# Handout: a nanobody on a thioredoxin-domain protein, one variant at a time

Target, a bacterial thioredoxin domain-containing protein: MRELRAAGRPVFVNFTAAWCITCQVNDRVALSTANTRQLFSARSVAYLVADWTRHDPAITRQLERYGRSGVPLYLLYSPTTETPVVLPQLLTEDRVAQALNTL

Starting binder, a nanobody (VHH) of 122 residues: EVQLQASGGGFVQPGGSLRLSCAASGATSRVRYMGWFRQAPGKEREFVSAISRRNPDAHYYADSVKGRFTISRDNSKNTVYLQMNSLRAEDTATYYCAWLVADDDDDVTEYWGQGTQVTVSS

Folding the sequences together gives this model.
Amino acid sequence: MRELRAAGRPVFVNFTAAWCITCQVNDRVALSTANTRQLFSARSVAYLVADWTRHDPAITRQLERYGRSGVPLYLLYSPTTETPVVLPQLLTEDRVAQALNTL
Amino acid sequence: EVQLQASGGGFVQPGGSLRLSCAASGATSRVRYMGWFRQAPGKEREFVSAISRRNPDAHYYADSVKGRFTISRDNSKNTVYLQMNSLRAEDTATYYCAWLVADDDDDVTEYWGQGTQVTVSS
Repeated sequence: MRELRAAGRPVFVNFTAAWCITCQVNDRVALSTANTRQLFSARSVAYLVADWTRHDPAITRQLERYGRSGVPLYLLYSPTTETPVVLPQLLTEDRVAQALNTL
Repeated sequence: EVQLQASGGGFVQPGGSLRLSCAASGATSRVRYMGWFRQAPGKEREFVSAISRRNPDAHYYADSVKGRFTISRDNSKNTVYLQMNSLRAEDTATYYCAWLVADDDDDVTEYWGQGTQVTVSS
């Protein structure tokens, strides 16, 4: 992740789990759509998945850093700021687009 | 608070059908999505299907069940259904219904039923 930001790319981090209802809905409604994929491509956004299905301790510590004991968590890192934008837990394509417009 | 009661599981031969039901009680006015997950022994719980409370055309399926399973809901009864056709041995699992509630800030709460066993065996 840090190497991608150093290369000047925005980074979208999707904290998710296979058993997570909200995560699976958001993926199908807002993240894995053609419109959103085109927006990520147009902005050179690196899309990363933090898979918490088995409660990986490193991912657990990252969630706790943002006051979360579970998924989903969506972070958008600008290449120029240290603090990411935290997206809503329930996503739409428009909400993802709005977050990208802050870059 | 939402409380969920799942039913309709059982034993069926390959190629058979079952219909699962999940009835909700409690504060259901902010429910956004209702769905089904399943877990086979030794495997992680996996997504099966989901449907929007507000838009019946907004429904989603795992690739492994598309064309065989149909999700539906009856909002007047606060109930979600899963019609499972052309059942296969790999569909054997405990099936859990799940309801997604969101507040005005879109912070979400997920509610789970206790599960109902589906066994597909000759």

Residues are numbered sequentially along each chain as shown. The binder sits over a helix containing I21, T22, Q24, V25, R28 and V29, beside a loop running from Q89 to T92, with R95 just beyond it. I21, V25, V29 and L90 offer nonpolar surface, T22 and Q89 can hydrogen-bond, and R28 and R95 carry positive charge. In the starting design, R32 and Y33 in CDR1 pack on L90 and V25. In CDR3, L100 packs on T22, D106 forms a salt bridge with R95, V108 lies against T22 and Q89, and E110 hydrogen-bonds to T22.

Every structure and every outcome below is computed; nothing has been tested at the bench. Each variant is compared with the best design so far and takes its place only if it is predicted to bind better.

1. Would the V108M variant, changed late in CDR3, bind the target less well than the best design so far? No, it is predicted to bind about as well, so the starting design stays. V108 packs on T22 and Q89, and its backbone hydrogen-bonds to Q89. M108 keeps all of this and adds L90, while D106 gains a backbone hydrogen bond with L90. Both side chains are nonpolar, which may be why so little changes.

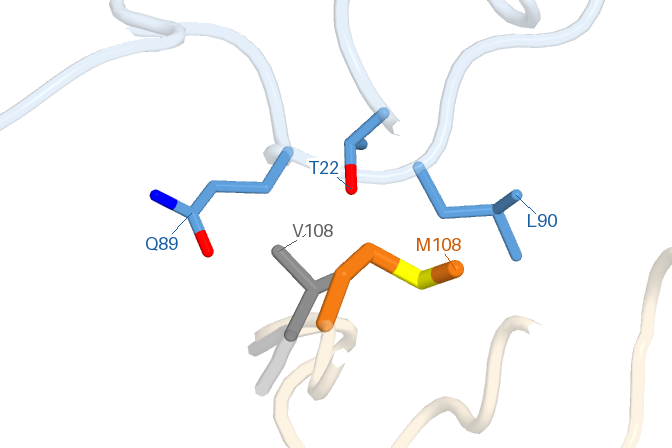
Close-up of V108M with target residues T22, Q89 and L90; the old side chain is gray, the new one orange and the target's residues blue. Dashes in these pictures mark polar contacts in a single prediction; the description keeps to bonds found in a majority of the models.

2. How does Y33P/L100V, one replacement in CDR1 and one in CDR3, alter the way the binder recognises the target? Recognition is predicted to worsen, and the variant is dropped. Y33 packs on V25; P33 touches both V25 and L90. L100 packs on T22, whereas V100 hardly reaches T22 or L90. Framework residue E44 also loses its contact with T53. Valine is shorter than leucine, which may explain the weaker contact at 100, but the two replacements cannot be judged separately.

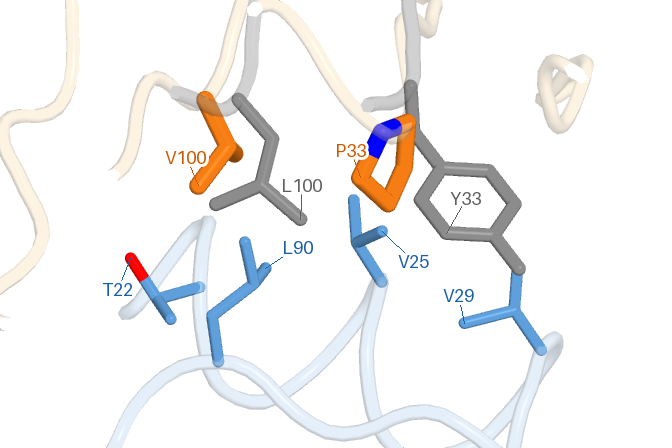
Close-up of Y33P/L100V with target residues T22, V25, V29 and L90, the old binder laid onto the new pose.

3. What is the expected affinity change for the R32Y/Y33T variant, which alters two neighbours in CDR1? A decrease, so the starting design still stands. Y32 stays on L90 and T33 on V25. Elsewhere, D106 gives up its salt bridge with R95 for a hydrogen bond to the backbone of Q89, and V108 loses its own backbone bond to Q89. Threonine is smaller than tyrosine and has no ring, which may account for part of the drop.

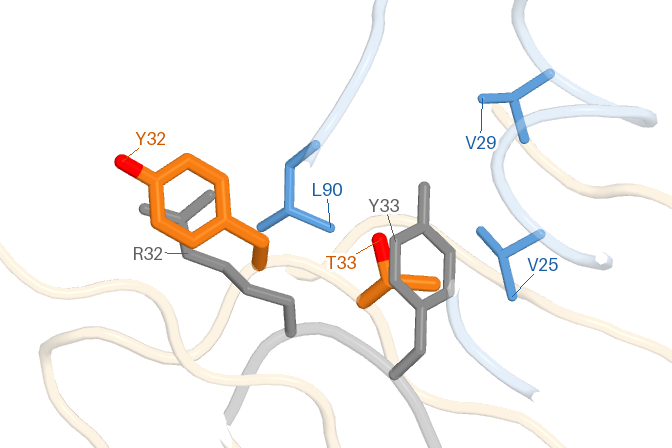
Close-up of R32Y/Y33T with target residues V25, V29 and L90.

4. Would the L100I/D106G variant, with both replacements in CDR3, bind the target less well than the best design so far? No, it is predicted to bind better, and it becomes the new best. I100 packs on I21 as well as T22. D106 loses its salt bridge with R95, but G106 forms backbone-to-backbone hydrogen bonds with Q89 and L90. Glycine has no side chain, which may ease that pairing. Which replacement matters more is not known.

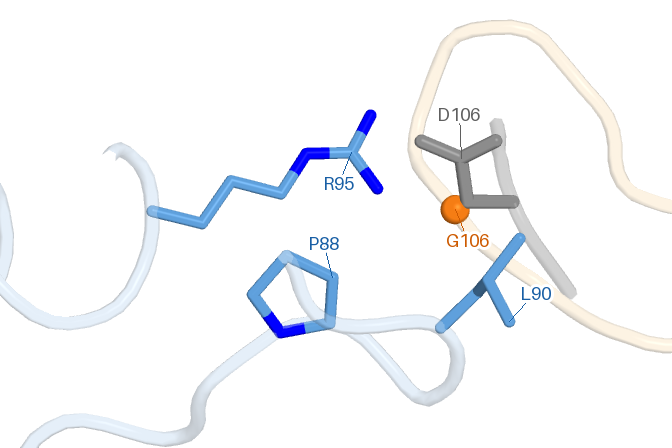
Close-up of D106G with target residues P88, L90 and R95.

5. How does Y33I/G106L, in CDR1 and CDR3, alter recognition of the target? It is predicted to worsen, and the L100I/D106G design is kept. Y33 now packs on V25 and L90; I33 holds only V25. L106 packs on P88 and keeps the backbone bond with Q89 but not the one with L90. D105 gains a salt bridge with R95, evidently without rescuing the variant. Isoleucine lacks tyrosine's ring, a possible cause, though the replacement at 106 may share the blame.

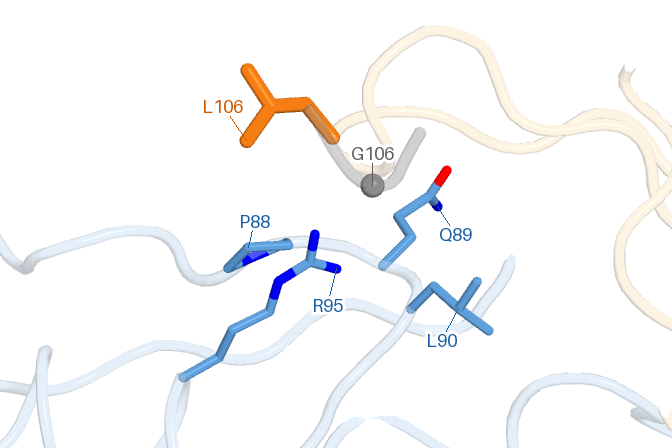
Close-up of G106L with target residues P88, Q89, L90 and R95.

6. What is the expected affinity change for the R32E variant, a charge reversal in CDR1? None to speak of, so the best design so far is unchanged. E32 packs on L90 just as R32 does, and no other contact differs. Neither side chain has a charged partner on the target in this pose, which may be why swapping positive for negative matters so little.

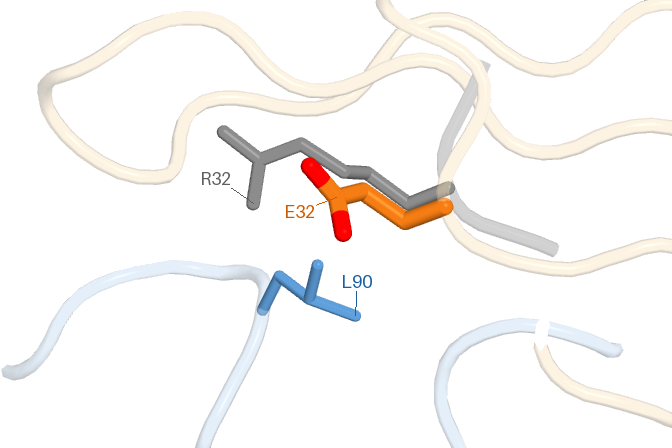
Close-up of R32E with target residue L90.

7. Would the R32T/G106L variant, changed in CDR1 and CDR3, bind less well than the best design so far? No, about as well by prediction, and it is not carried forward. T32 remains on L90. L106 packs on P88 and R95 but loses both backbone bonds made by G106. V108 leaves L90, while E110 gains packing on I21 and F37 on W19. These gains and losses may roughly cancel.

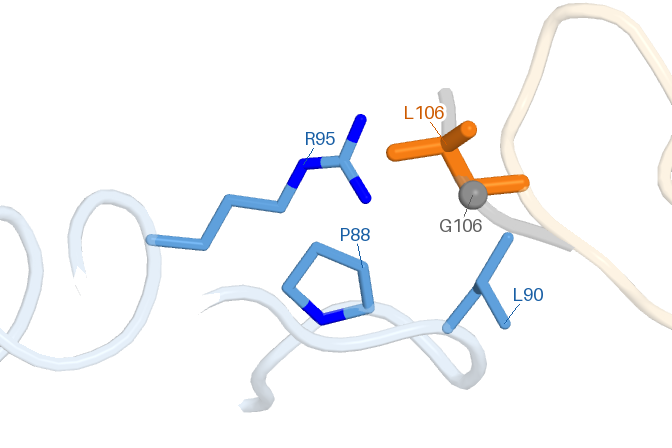
Close-up of G106L with target residues P88, L90 and R95.

8. How does D107E/E110Y, a pair near the end of CDR3, alter the way the binder recognises the target? Recognition is predicted to improve, giving a new best design. E110 makes two hydrogen bonds to T22, one of them to its backbone. Y110 keeps both and also packs on I21 and T22. Residue 107 has little contact before or after. The pose shifts: Y33 moves from V25 to V29, keeps L90 and gains a hydrogen bond to the backbone of L91; I100 now packs on V25 and L90; and R32 comes close to R95, like charge near like. Tyrosine's ring adds nonpolar surface while its hydroxyl can still hydrogen-bond, so the contacts point to 110, though no variant isolates it.

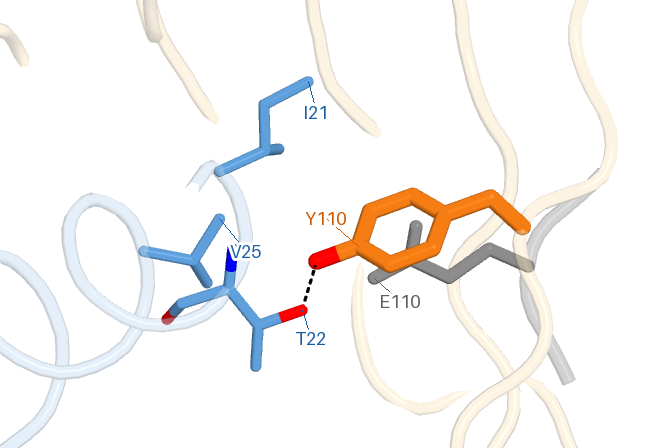
Close-up of E110Y with target residues I21, T22 and V25, the old binder laid onto the new pose.

9. What is the expected affinity change for the Y33L/Y110N variant, in CDR1 and CDR3? A large decrease, and the variant is dropped. The pose shifts again. L33 returns to V25, losing V29, L90 and the bond to L91. N110 hardly meets I21 or T22 and makes neither of tyrosine's hydrogen bonds. Both replacements remove an aromatic ring, a likely factor, but their shares cannot be separated.

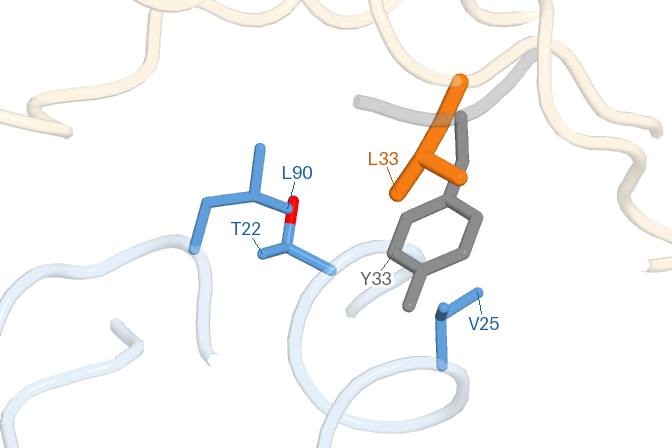
Close-up of Y33L with target residues T22, V25 and L90, the old binder laid onto the new pose.

10. Would the R32N/V108I variant, again spanning CDR1 and CDR3, bind less well than the best design so far? Yes, less well by prediction, so the D107E/E110Y design remains. N32 still packs on L90 and no longer sets a positive charge near R95. I108 packs on Q89 and L90, as V108 does. Nothing in these contacts explains the drop.

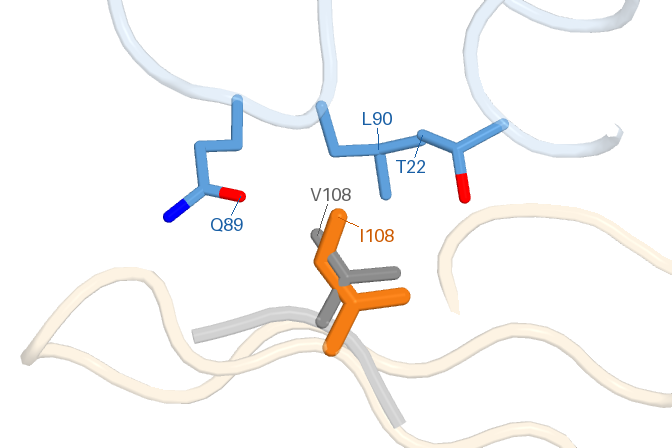
Close-up of V108I with target residues T22, Q89 and L90.

11. How does G106H/Y110W, both in CDR3, alter recognition? It is predicted to worsen markedly, and the variant goes no further. W110 packs on I21 and T22 and adds V25, but keeps only one of the two hydrogen bonds, losing the one to the backbone of T22. Position 106 merely grazes Q89 in either form. Nearby, Y33 loses its bond to L91, and V108 loses L90. Tryptophan is larger than tyrosine and may disturb these neighbours.

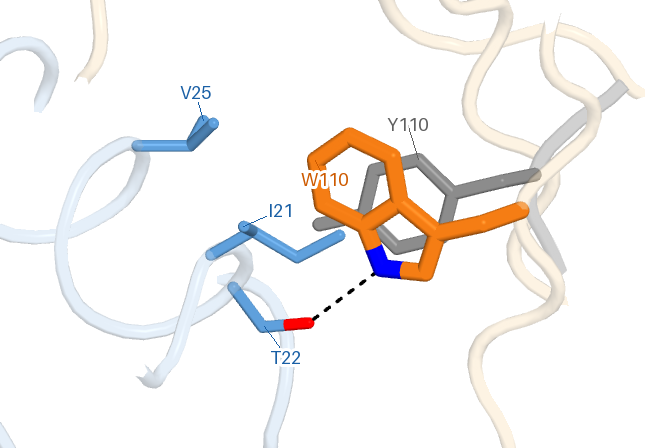
Close-up of Y110W with target residues I21, T22 and V25.

12. What is the expected affinity change for the V31I/I100A variant, in CDR1 and CDR3? A large decrease, leaving the best design as it was. Residue 31 has no steady contact with the target in either form. I100 packs on V25 and L90, while A100 reaches only I21. The pose shifts, and Y33 leaves V29 and its bond to L91 for I21 and V25. Alanine's small side chain offers little nonpolar surface, which suggests that 100 matters more here, without proving it.

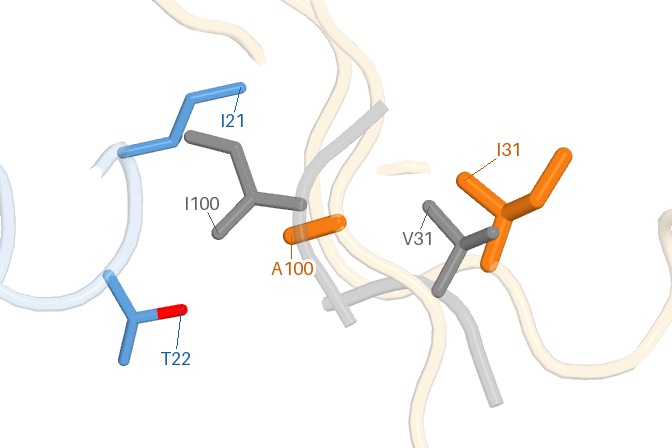
Close-up of V31I/I100A with target residues I21 and T22, the old binder laid onto the new pose.

13. Would the G106N/Y110R variant, another CDR3 pair, bind less well than the best design so far? Yes, far less well by prediction, so it is set aside. N106 gains packing on R95, a hydrogen bond to it and backbone bonding with L90. R110 keeps I21 but loses T22, hydrogen-bonding instead to the backbone of V71. The pose shifts, and Y33 loses its bond to L91. Arginine has no aromatic ring to replace tyrosine's, which may outweigh the gains at 106.

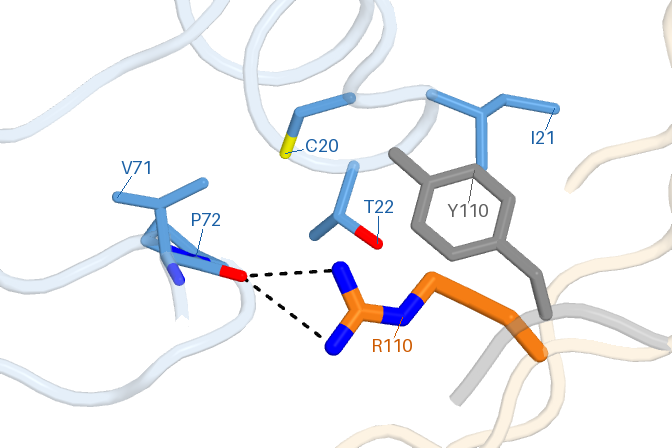
Close-up of Y110R with target residues C20, I21, T22, V71 and P72, the old binder laid onto the new pose.

14. How does R32E in CDR1, now made in the shifted pose, alter the way the binder recognises the target? Recognition is predicted to improve, and this is the new best design. R32 packs on L90 with its positive charge close to that of R95. E32 keeps L90, adds T92 and forms a salt bridge with R95. Opposite charges in place of like ones are the probable reason. The same replacement made no real difference in variant 6, where residue 32 had no contact with R95.

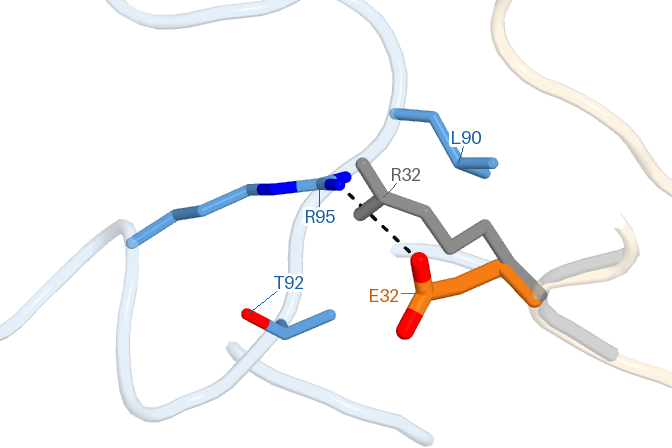
Close-up of R32E with target residues L90, T92 and R95.

15. What is the expected affinity change for the Y33I variant, a single replacement in CDR1? A large decrease, so E32 and Y33 stay together. Y33 packs on V29 and L90 and hydrogen-bonds to the backbone of L91. With I33 the model settles on no reliable pose, so there are no new contacts to compare. Isoleucine has neither ring nor hydroxyl, a plausible reason for the loss.

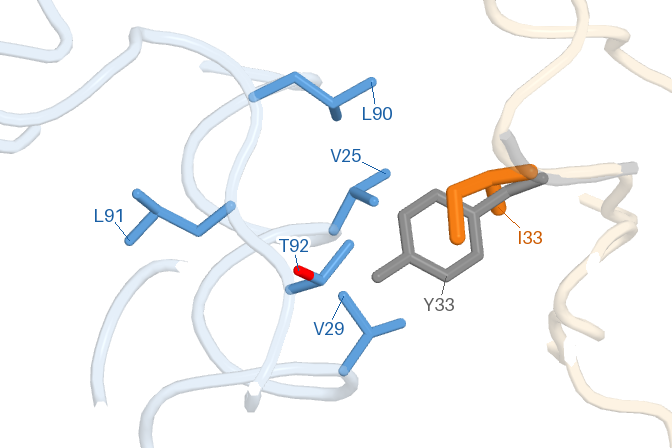
Close-up of Y33I with target residues V25, V29, L90, L91 and T92.

16. Would the I100L/Y110E variant, both in CDR3, bind less well than the best design so far? Yes, far less well by prediction, and it is dropped. L100 keeps V25 and L90. E110 keeps I21 and one hydrogen bond to T22, but loses its packing on T22 and the bond to that residue's backbone. V108 gains T22 and a backbone bond to Q89, while E32 loses T92. Glutamate lacks tyrosine's ring, so 110 is the likelier culprit, though the pair was not split.

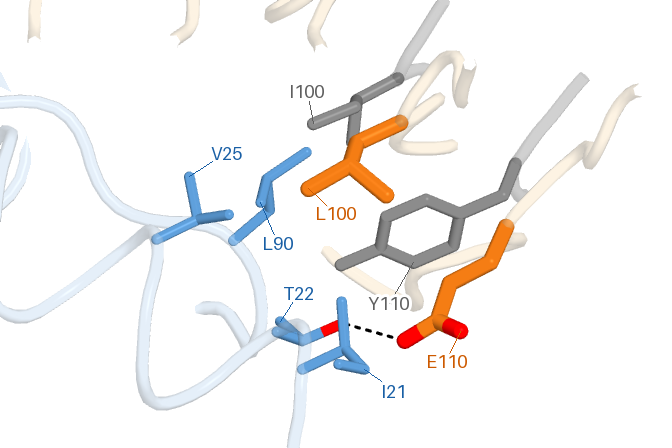
Close-up of I100L/Y110E with target residues I21, T22, V25 and L90.

17. How does I100F/E107Y, once more within CDR3, alter recognition? It is predicted to worsen markedly, so the best design does not change. F100 keeps V25 and L90 and adds I21. Y107 packs on R68, where E107 only grazed Q89. G106 and V108 both gain backbone bonds with Q89, yet Y110 loses its packing on T22 and both hydrogen bonds there. Phenylalanine's extra bulk may disturb Y110, but Y107 could contribute too.

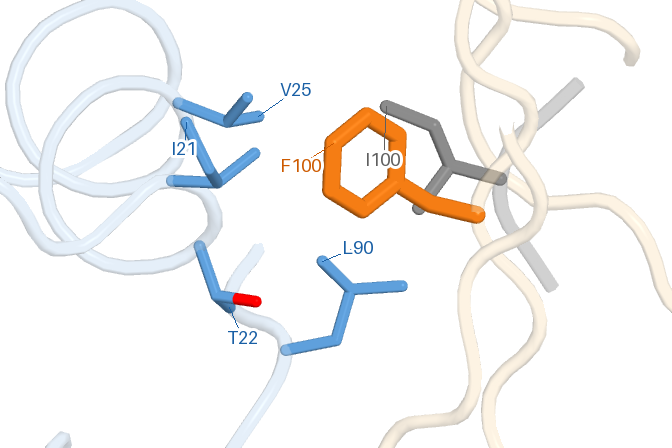
Close-up of I100F with target residues I21, T22, V25 and L90.

The overall best is therefore the design from variant 14. It carries R32E/L100I/D106G/D107E/E110Y relative to the start and is predicted to bind far better: EVQLQASGGGFVQPGGSLRLSCAASGATSRVEYMGWFRQAPGKEREFVSAISRRNPDAHYYADSVKGRFTISRDNSKNTVYLQMNSLRAEDTATYYCAWIVADDDGEVTYYWGQGTQVTVSS

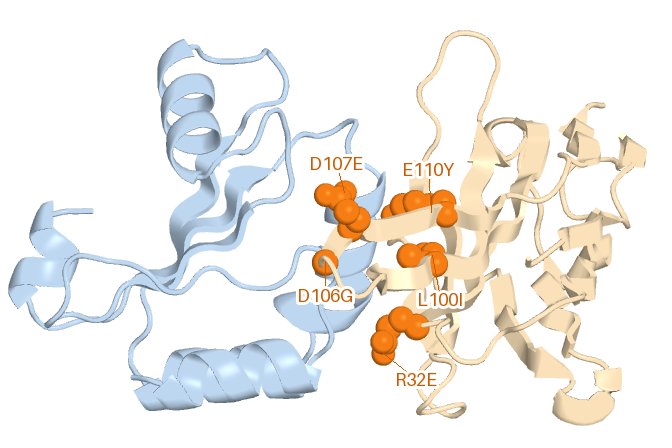
The whole final complex, target pale blue and binder pale orange, with the side chains that differ from the start as orange spheres.

What does this target want from a binder? The predictions favor an aromatic side chain that can also hydrogen-bond at two places. At 33, tyrosine covers V29 and L90 and bonds to the backbone of L91; every replacement there fared worse, including isoleucine on its own. At 110, tyrosine packs on I21 and T22 and bonds to T22; asparagine, tryptophan, arginine and glutamate all came with large predicted losses, though each had a partner.

At 100, they favor a mid-sized nonpolar side chain against V25 and L90. Isoleucine serves in the best design, while alanine, leucine and phenylalanine each appeared in much weaker pairs. At 32, a negative charge helps once R95 is within reach, and a positive one there is best avoided. At 108, a nonpolar residue suits Q89 and L90: valine is the safe choice, methionine was neutral in the starting design, and isoleucine remains unclear.

Glycine at 106 belongs to the best design, but its own share is unproven, and leucine there was tolerated in one pair. Position 107 touches little, so it offers no firm lesson. Above all, the predictions warn against judging a replacement by its new contacts alone: several variants gained contacts at the changed residue while Y33 or Y110 lost theirs, and were predicted to bind far less well.